Researcher: Which surface does the binder cover? The target is a BadM/Rrf2 family transcriptional regulator from Hallerella, and the binder is a nanobody.

Target sequence: MKISTRGRYGVRFLIDVAEQGLDTHTTLAEISKRQDISSAYLGQIAVSLKRAGYIRSIKGSNGGFILAKPPSEIQLHDVLGNLEGDLTIVDPPLPTEEETDYRKAIRIGLYQKIDDAITQALRALTLEKLLSKKNLQSYFN

Starting nanobody: QVQLVESGGGLVQAEGSLRLSCLVSGDISVVYVEGWYRQAPGKQREFVARIGITGYIKYADSVRGRFTISKDNSKKTLYLQMGSLQPEDTAVYYCRLDERAIYWGQGTQVTVSS

In silico complex, binder last:
Amino acid sequence: MKISTRGRYGVRFLIDVAEQGLDTHTTLAEISKRQDISSAYLGQIAVSLKRAGYIRSIKGSNGGFILAKPPSEIQLHDVLGNLEGDLTIVDPPLPTEEETDYRKAIRIGLYQKIDDAITQALRALTLEKLLSKKNLQSYFN
Amino acid sequence: QVQLVESGGGLVQAEGSLRLSCLVSGDISVVYVEGWYRQAPGKQREFVARIGITGYIKYADSVRGRFTISKDNSKKTLYLQMGSLQPEDTAVYYCRLDERAIYWGQGTQVTVSS
Repeated sequence: MKISTRGRYGVRFLIDVAEQGLDTHTTLAEISKRQDISSAYLGQIAVSLKRAGYIRSIKGSNGGFILAKPPSEIQLHDVLGNLEGDLTIVDPPLPTEEETDYRKAIRIGLYQKIDDAITQALRALTLEKLLSKKNLQSYFN
Repeated sequence: QVQLVESGGGLVQAEGSLRLSCLVSGDISVVYVEGWYRQAPGKQREFVARIGITGYIKYADSVRGRFTISKDNSKKTLYLQMGSLQPEDTAVYYCRLDERAIYWGQGTQVTVSS
């Protein structure tokens, strides 16, 4: 599994919005300029983030965006899941597929363990925690 | 609970300089943005400058090139260096910090005489 630009740019979108101020809206054009991402692609990401309840639109001046949840309540596992579709290492068996006992043992004993480890690693990671001094200050100061 | 205390305001002649300081104290977790706002008599509070958690800096157009925002994390202090001051810059200047809540300082008066 590789996190696509949709997932990566979605996280950057949320950070960009948060750093303008908790009560300060910003437009797609402004985010596009700061992040060097096309407005068209950001618009697609914004639809997903808005539908999932992470951002909301402010009516009037060019339809700006603001966070709909505090960063402490933005679970990054859920953000990435909403943007990427799912975070599993392999596709699930097709409904019509007959899975042998041996192949089921591999799925449960190996692939499910990997998926559980990813879920566990991301479960406690909020946007606030990602941006904590420990994680952010080591790279920027 | 976070507390912000501004200092460095005062009376200055046009074309002069001032440096405002904002000491941040209290239990601080994640600061998403720090900035300066100002309010002239009879006007609404307006944005002056901000520095975001990623280091991105924004200025209001009216102060670009004359004011410089900076911070010293070791001293928990936000600065506004104001140069080429004009009478239109006369206002109460407020420090702002966005953490889990939005915090404001008490304000410091800057008066620019002609």

Modeller: It covers a helix and loop of the target from Ala18 to Asp23, nearby Arg34 and Pro71, and a stretch from Glu128 to Leu136. Acidic side chains lie alongside exposed leucines. Everything I say about structures and binding is computed, not measured. Nanobody numbering is sequential, and each trial edits the parent, the best design so far.

Researcher: The first trial changes the binder's Gly52 to Arg, in CDR2. Would it hold the target more firmly?

Modeller: No, far less firmly, by prediction. Gly52 only grazes the target's Glu19, and with arginine no reliable pose emerges. Despite the attractive opposite charge, there is probably no room for a long side chain. The parent stays.

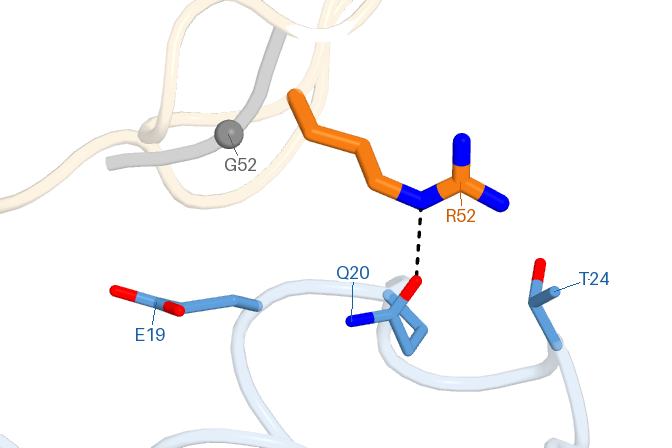
Gly52 to Arg near the target's Glu19, Gln20 and Thr24, with the old side chain gray, the new one orange and target residues blue. Each close-up shows one of several predicted models, with close polar atoms joined by dashes; some don't hold up in repeat predictions, and the text doesn't count them.

Researcher: Does Glu99 to Ser, in CDR3, favour or disfavour binding?

Modeller: It favours predicted binding, and this becomes the parent. Either side chain merely brushes the target's Leu22. Elsewhere, binder Ser29 gains a backbone hydrogen bond with target Lys133, binder Tyr32 settles against Leu22, and binder Arg100 against target Glu128. Removing a negative charge near an acidic surface may help the loops seat.

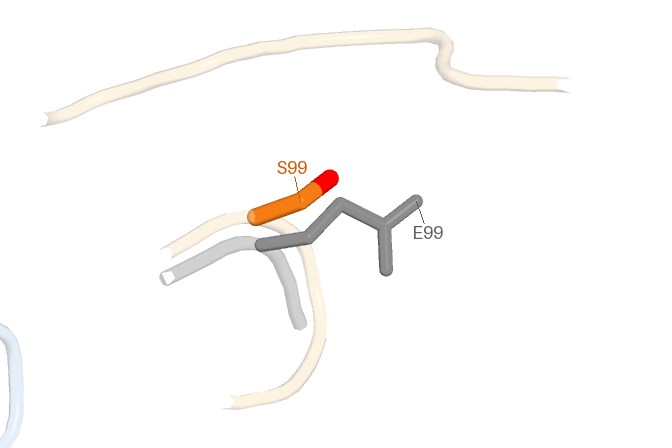
Glu99 to Ser, with no target residue close enough to draw.

Researcher: On this parent, is the Gly52 to Arg variant predicted to bind more strongly?

Modeller: No, it appears to bind far more weakly. The glycine's light touch on target Glu19 again gives way to an uncertain pose, so Ser99 does not rescue it. Gly52 stays.

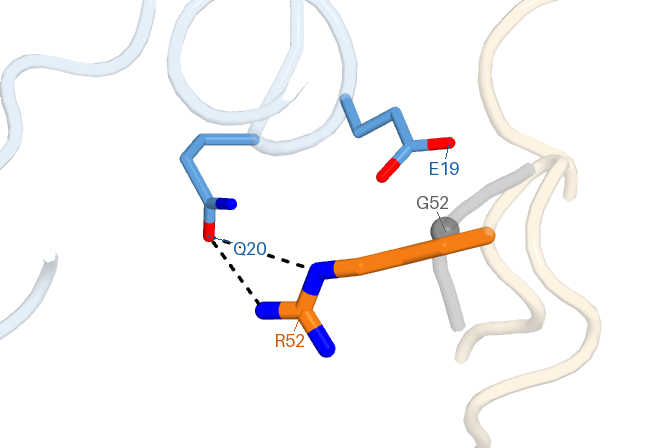
Gly52 to Arg beside the target's Glu19 and Gln20.

Researcher: With Ile53 to Phe and Tyr56 to Arg in CDR2, plus Ala101 to Gly in CDR3, would the binder hold on more firmly?

Modeller: Yes, it is predicted to, and all three edits carry forward. Phe53 keeps isoleucine's backbone hydrogen bond to target Glu19 and its contact with Leu131 and Leu136, while also lying against Ile15 and Glu19. The larger ring plausibly fills this hydrophobic patch better. Arg56 still rests against target Arg34 and adds a salt bridge to Glu19. Gly101 grazes target Leu22, where alanine had no steady contact. No edit is isolated, so the credit belongs to the set.

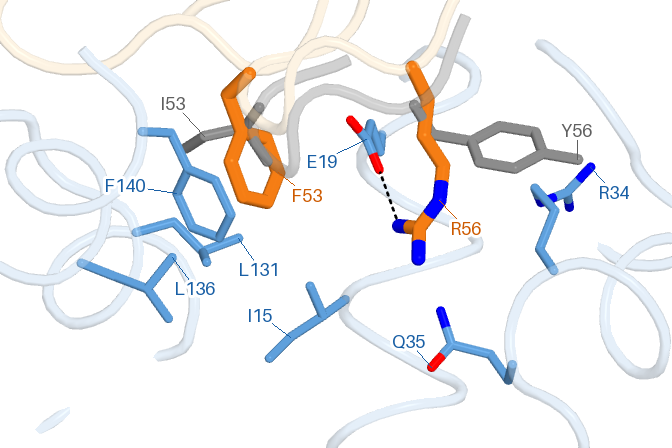
Ile53 to Phe and Tyr56 to Arg among the target's Ile15, Glu19, Arg34, Leu131 and Leu136.

Researcher: Comment on Ile28 to Leu and Tyr32 to Phe in CDR1, together with Phe53 to Arg.

Modeller: They strongly disfavour predicted binding, so the parent stands. Leu28 loses a faint contact with target Lys133, while Phe32 keeps tyrosine's neighbours. Arg53 hydrogen-bonds to the backbone of target Leu131 and Ser132 but gives up the ring's hydrophobic packing. The pose shifts, and binder Ser29 and Lys58 lose their links to target Lys133 and Glu30. I suspect the charge in a greasy patch, though the edits cannot be separated.

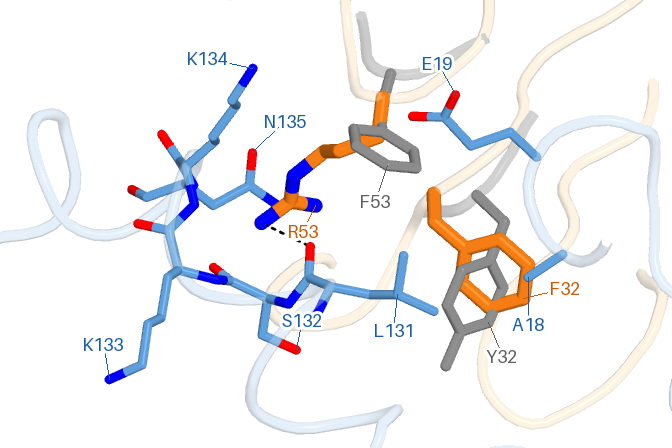
Phe53 to Arg and Tyr32 to Phe near the target's Ala18, Glu19, Leu131 and Ser132.

Researcher: Is the Ser99 to Phe variant expected to bind more strongly?

Modeller: No, it appears much weaker and is dropped. The ring, like serine, only skims target Leu22. Binder Tyr32 gains a hydrogen bond to target Glu128 but leaves Ala18, the Ser29 backbone bond goes, and binder Arg56 comes close to the like charge of target Arg34. Since serine outdoes both glutamate and phenylalanine, small size may matter here.

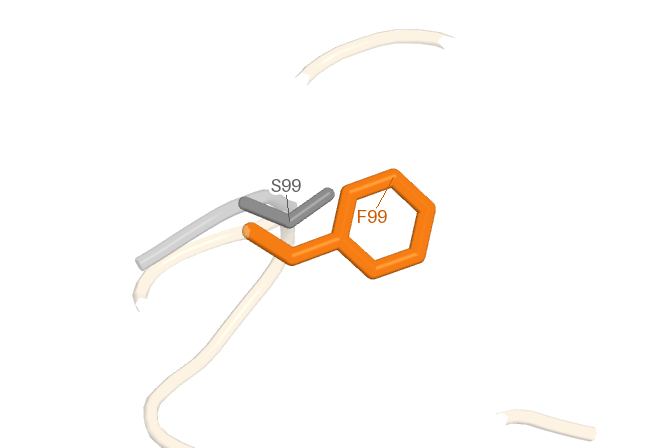
Ser99 to Phe, with no target residue within drawing range.

Researcher: Would Val30 to Trp, in CDR1, give a firmer hold?

Modeller: No, the modelled hold is far looser, and valine stays. Both side chains lie against target Glu128 and Ser132, so the bulk finds no new partner. Meanwhile binder Tyr32 loses target Ala18, and binder Arg100 no longer packs against Glu128. Tryptophan may wedge its neighbours away.

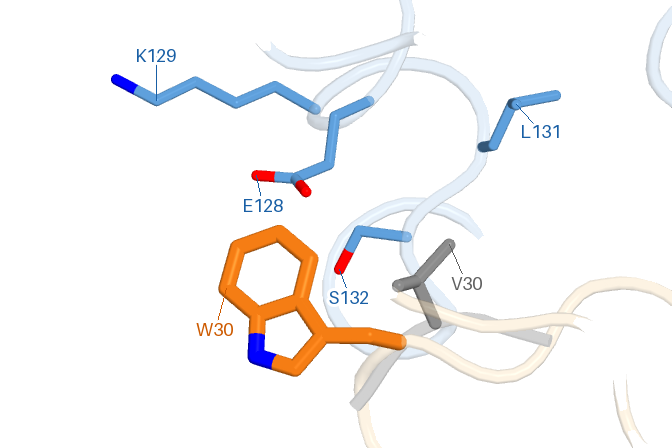
Val30 to Trp beside the target's Glu128, Leu131 and Ser132.

Researcher: What is the effect of Ile28 to Val, Gly52 to Tyr and Lys58 to Glu together?

Modeller: They heavily disfavour computed binding, and none is kept. There is no dependable pose to read contacts from. In the parent, Ile28 grazes target Lys133 and Lys58, in CDR2, forms a salt bridge with target Glu30, which a glutamate would repel. Tyrosine at 52 could crowd the site, as arginine seems to, but the cause is not isolated.

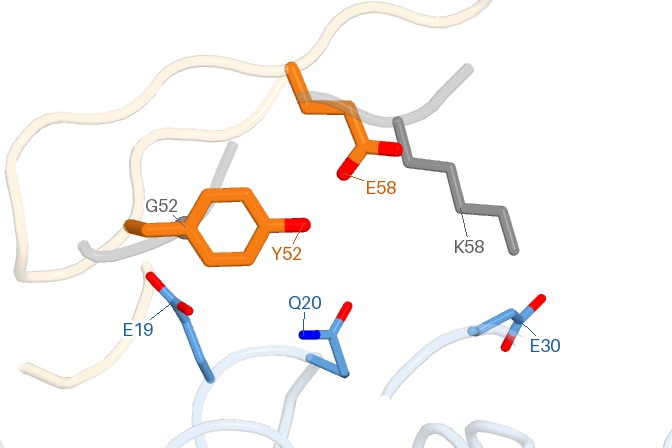
Gly52 to Tyr and Lys58 to Glu near the target's Glu19, Gln20 and Glu30.

Researcher: Is Arg96 to Asn, in CDR3, predicted to strengthen binding?

Modeller: No, binding appears far weaker, so arginine remains. It forms a salt bridge with target Asp23, whereas the short, neutral asparagine makes no lasting contact. Binder Ile102 also leaves target Leu22, and new contacts with target Gln137 do not compensate. The charge pair probably anchors CDR3.

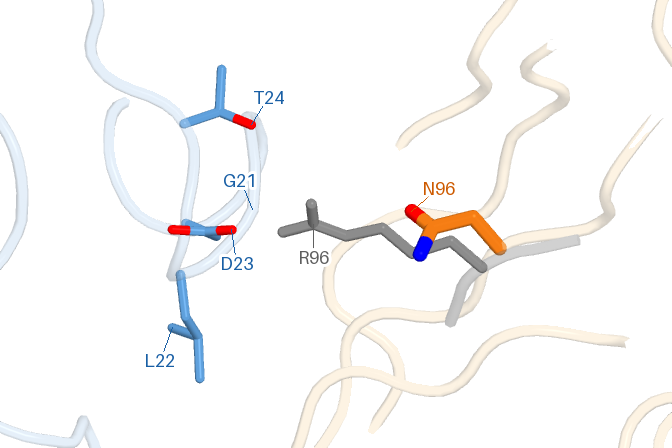
Arg96 to Asn facing the target's Leu22, Asp23 and Thr24.

Researcher: Would the binder grip more firmly with Ser29 to Tyr, Val30 to Leu and Ile102 to Ala?

Modeller: No, much less firmly in the prediction, and the parent is unchanged. Tyr29 trades the backbone bond to target Lys133 for contact with Glu128 and Ser132, while Leu30 moves from those residues to Leu131. Ala102 loses most of isoleucine's contact with target Leu22 and Asp23. The pose shifts, with binder Phe53 leaving target Leu136. Added bulk in CDR1 and lost bulk in CDR3 could both contribute.

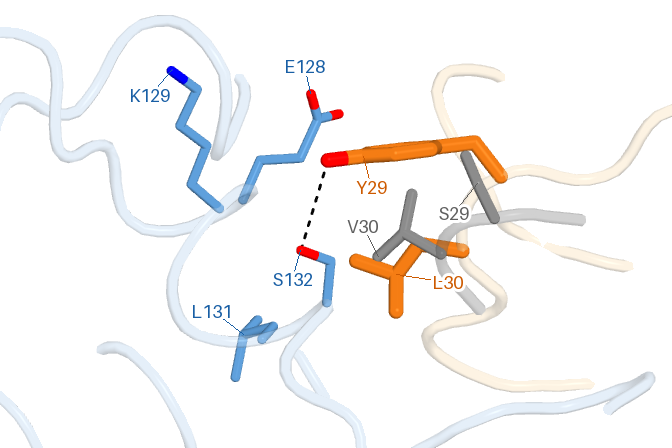
Val30 to Leu and Ser29 to Tyr near the target's Glu128, Leu131 and Ser132.

Researcher: Does Arg50 to His, in CDR2, favour or disfavour binding?

Modeller: It does neither, according to the prediction, and the parent is retained. Histidine still leans on target Gln20 but lacks arginine's hydrogen bonds to it. The salt bridge from binder Lys58 to target Glu30 also disappears. Those polar links seem to add little, perhaps because water competes for them.

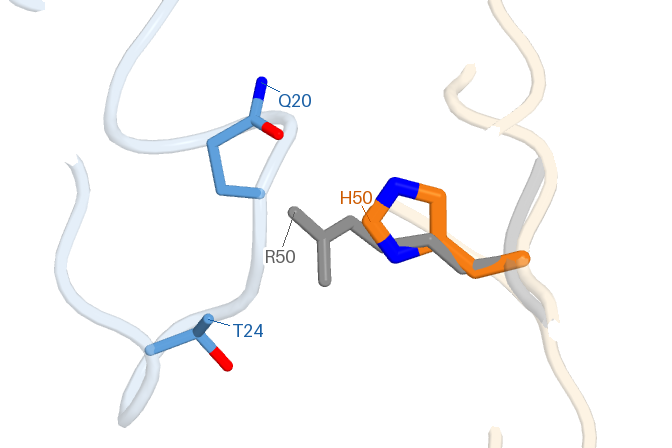
Arg50 to His beside the target's Gln20 and Thr24.

Researcher: Is the Val33 to Lys variant, in CDR1, predicted to bind more strongly?

Modeller: No, it appears to bind far more weakly, and valine stays. Valine sits against target Glu19. Lysine forms no salt bridge there, reaching instead to Gly21 and hydrogen-bonding to the Gln20 backbone. Binder Phe53 loses target Leu136, and binder Arg56 nears the charge of target Arg34. The long chain probably unsettles CDR2.

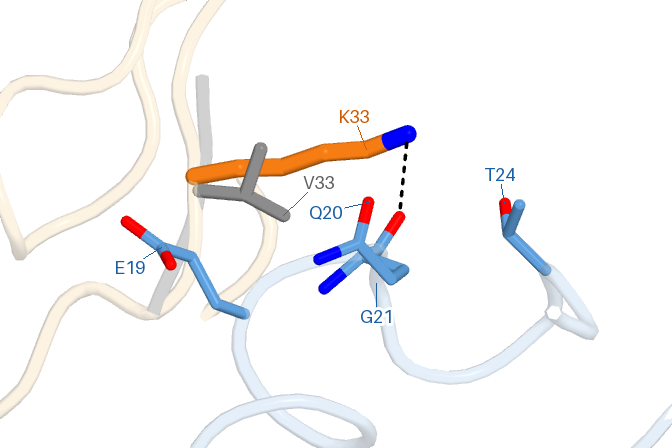
Val33 to Lys near the target's Glu19, Gln20 and Gly21.

Researcher: Would Tyr32 to Arg, Phe53 to His and Asp98 to Tyr tighten the hold?

Modeller: No, it is predicted to be far weaker, and they are discarded. No trustworthy pose results. The edits make both aromatic contacts with target Leu131 more polar and replace Asp98, the CDR3 residue that hydrogen-bonds to the backbone of target Leu22. Any of these could be responsible.

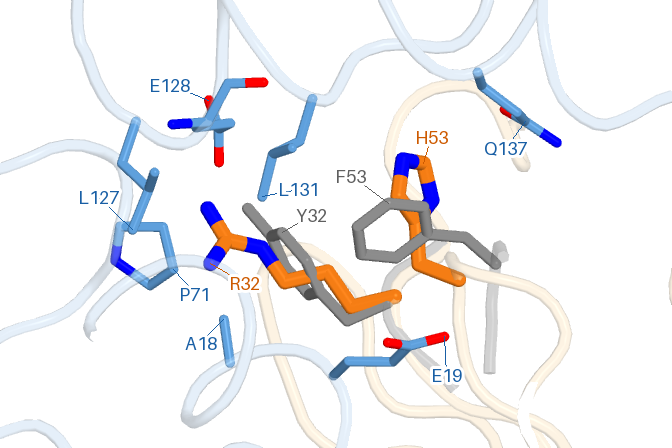
Tyr32 to Arg and Phe53 to His, laid onto the parent's pose, near the target's Ala18, Glu19, Pro71 and Leu131.

Researcher: Comment on Tyr32 to Asn alone.

Modeller: It sharply disfavours predicted binding, so tyrosine stays. The ring spans target Ala18, Leu22, Pro71 and Leu131, while asparagine has no stable contact. Neighbouring CDR1 residues rearrange around target Glu128, and binder Phe53 loses target Leu136. This nonpolar hollow seems to need a large hydrophobic face.

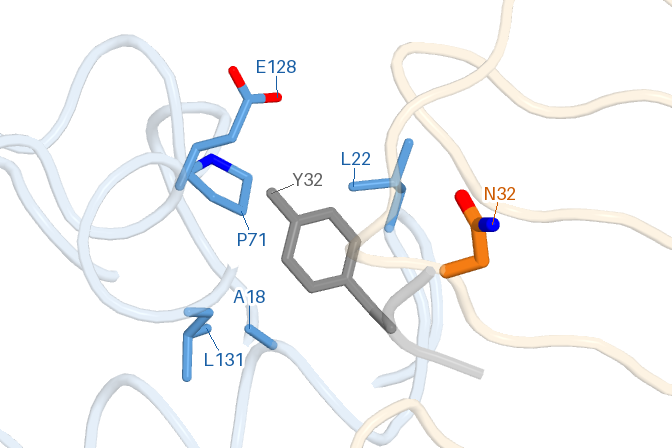
Tyr32 to Asn among the target's Ala18, Leu22, Pro71 and Leu131.

Researcher: Is a variant with Ile28 to Gln, Thr54 to Met and Lys58 to Asp expected to bind more strongly?

Modeller: No, it appears far weaker, and the parent stands. Gln28 gains a backbone hydrogen bond to target Lys133. Met54, in CDR2, keeps the backbone bond to target Glu19 but loses the one from threonine's hydroxyl. Asp58 forfeits the bridge to target Glu30 and just brushes Gln20. The histidine trial lost that bridge harmlessly, so the missing hydroxyl or added negative charge may matter more.

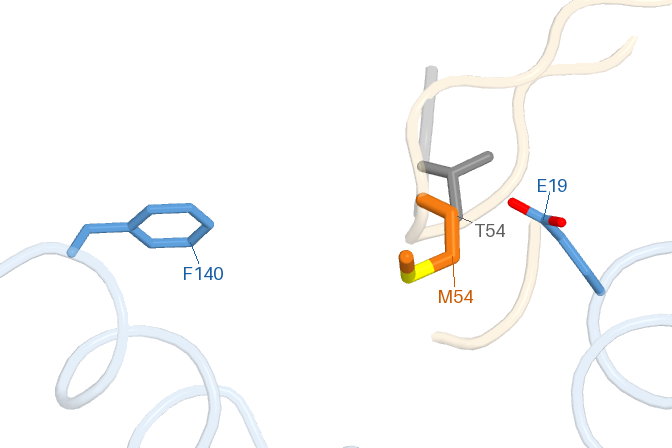
Thr54 to Met beside the target's Glu19 and Phe140.

Researcher: Which design is best overall?

Modeller: The one carrying Ile53 to Phe, Tyr56 to Arg, Glu99 to Ser and Ala101 to Gly. It is predicted to bind far better than the start, with a confidently modelled interface.

Final nanobody: QVQLVESGGGLVQAEGSLRLSCLVSGDISVVYVEGWYRQAPGKQREFVARIGFTGRIKYADSVRGRFTISKDNSKKTLYLQMGSLQPEDTAVYYCRLDSRGIYWGQGTQVTVSS

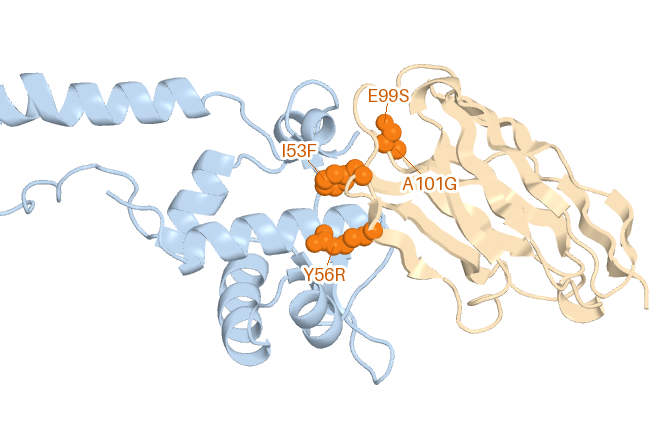
The final complex, with the target pale blue, the binder pale orange and side chains that differ from the start as orange spheres.

Researcher: What does this target want from a binder?

Modeller: The predictions favour an aromatic ring at binder position 32 and a large hydrophobic side chain at 53, covering the nonpolar surface around target Leu131. They favour Arg96 opposite target Asp23. Thr54 and Arg56 engage target Glu19 in the best design, and Asp98 and Ile102 hold target Leu22, though none is tested alone. Binder position 50 tolerates histidine as well as arginine.

Keep glycine at 52, compact valines at 30 and 33, and a small neutral residue at 99. Avoid bulk at those positions, polar replacements for the rings and, more tentatively, an acid at 58. Although the surface is acidic, positive charge seems useful only where it fits and reaches a partner.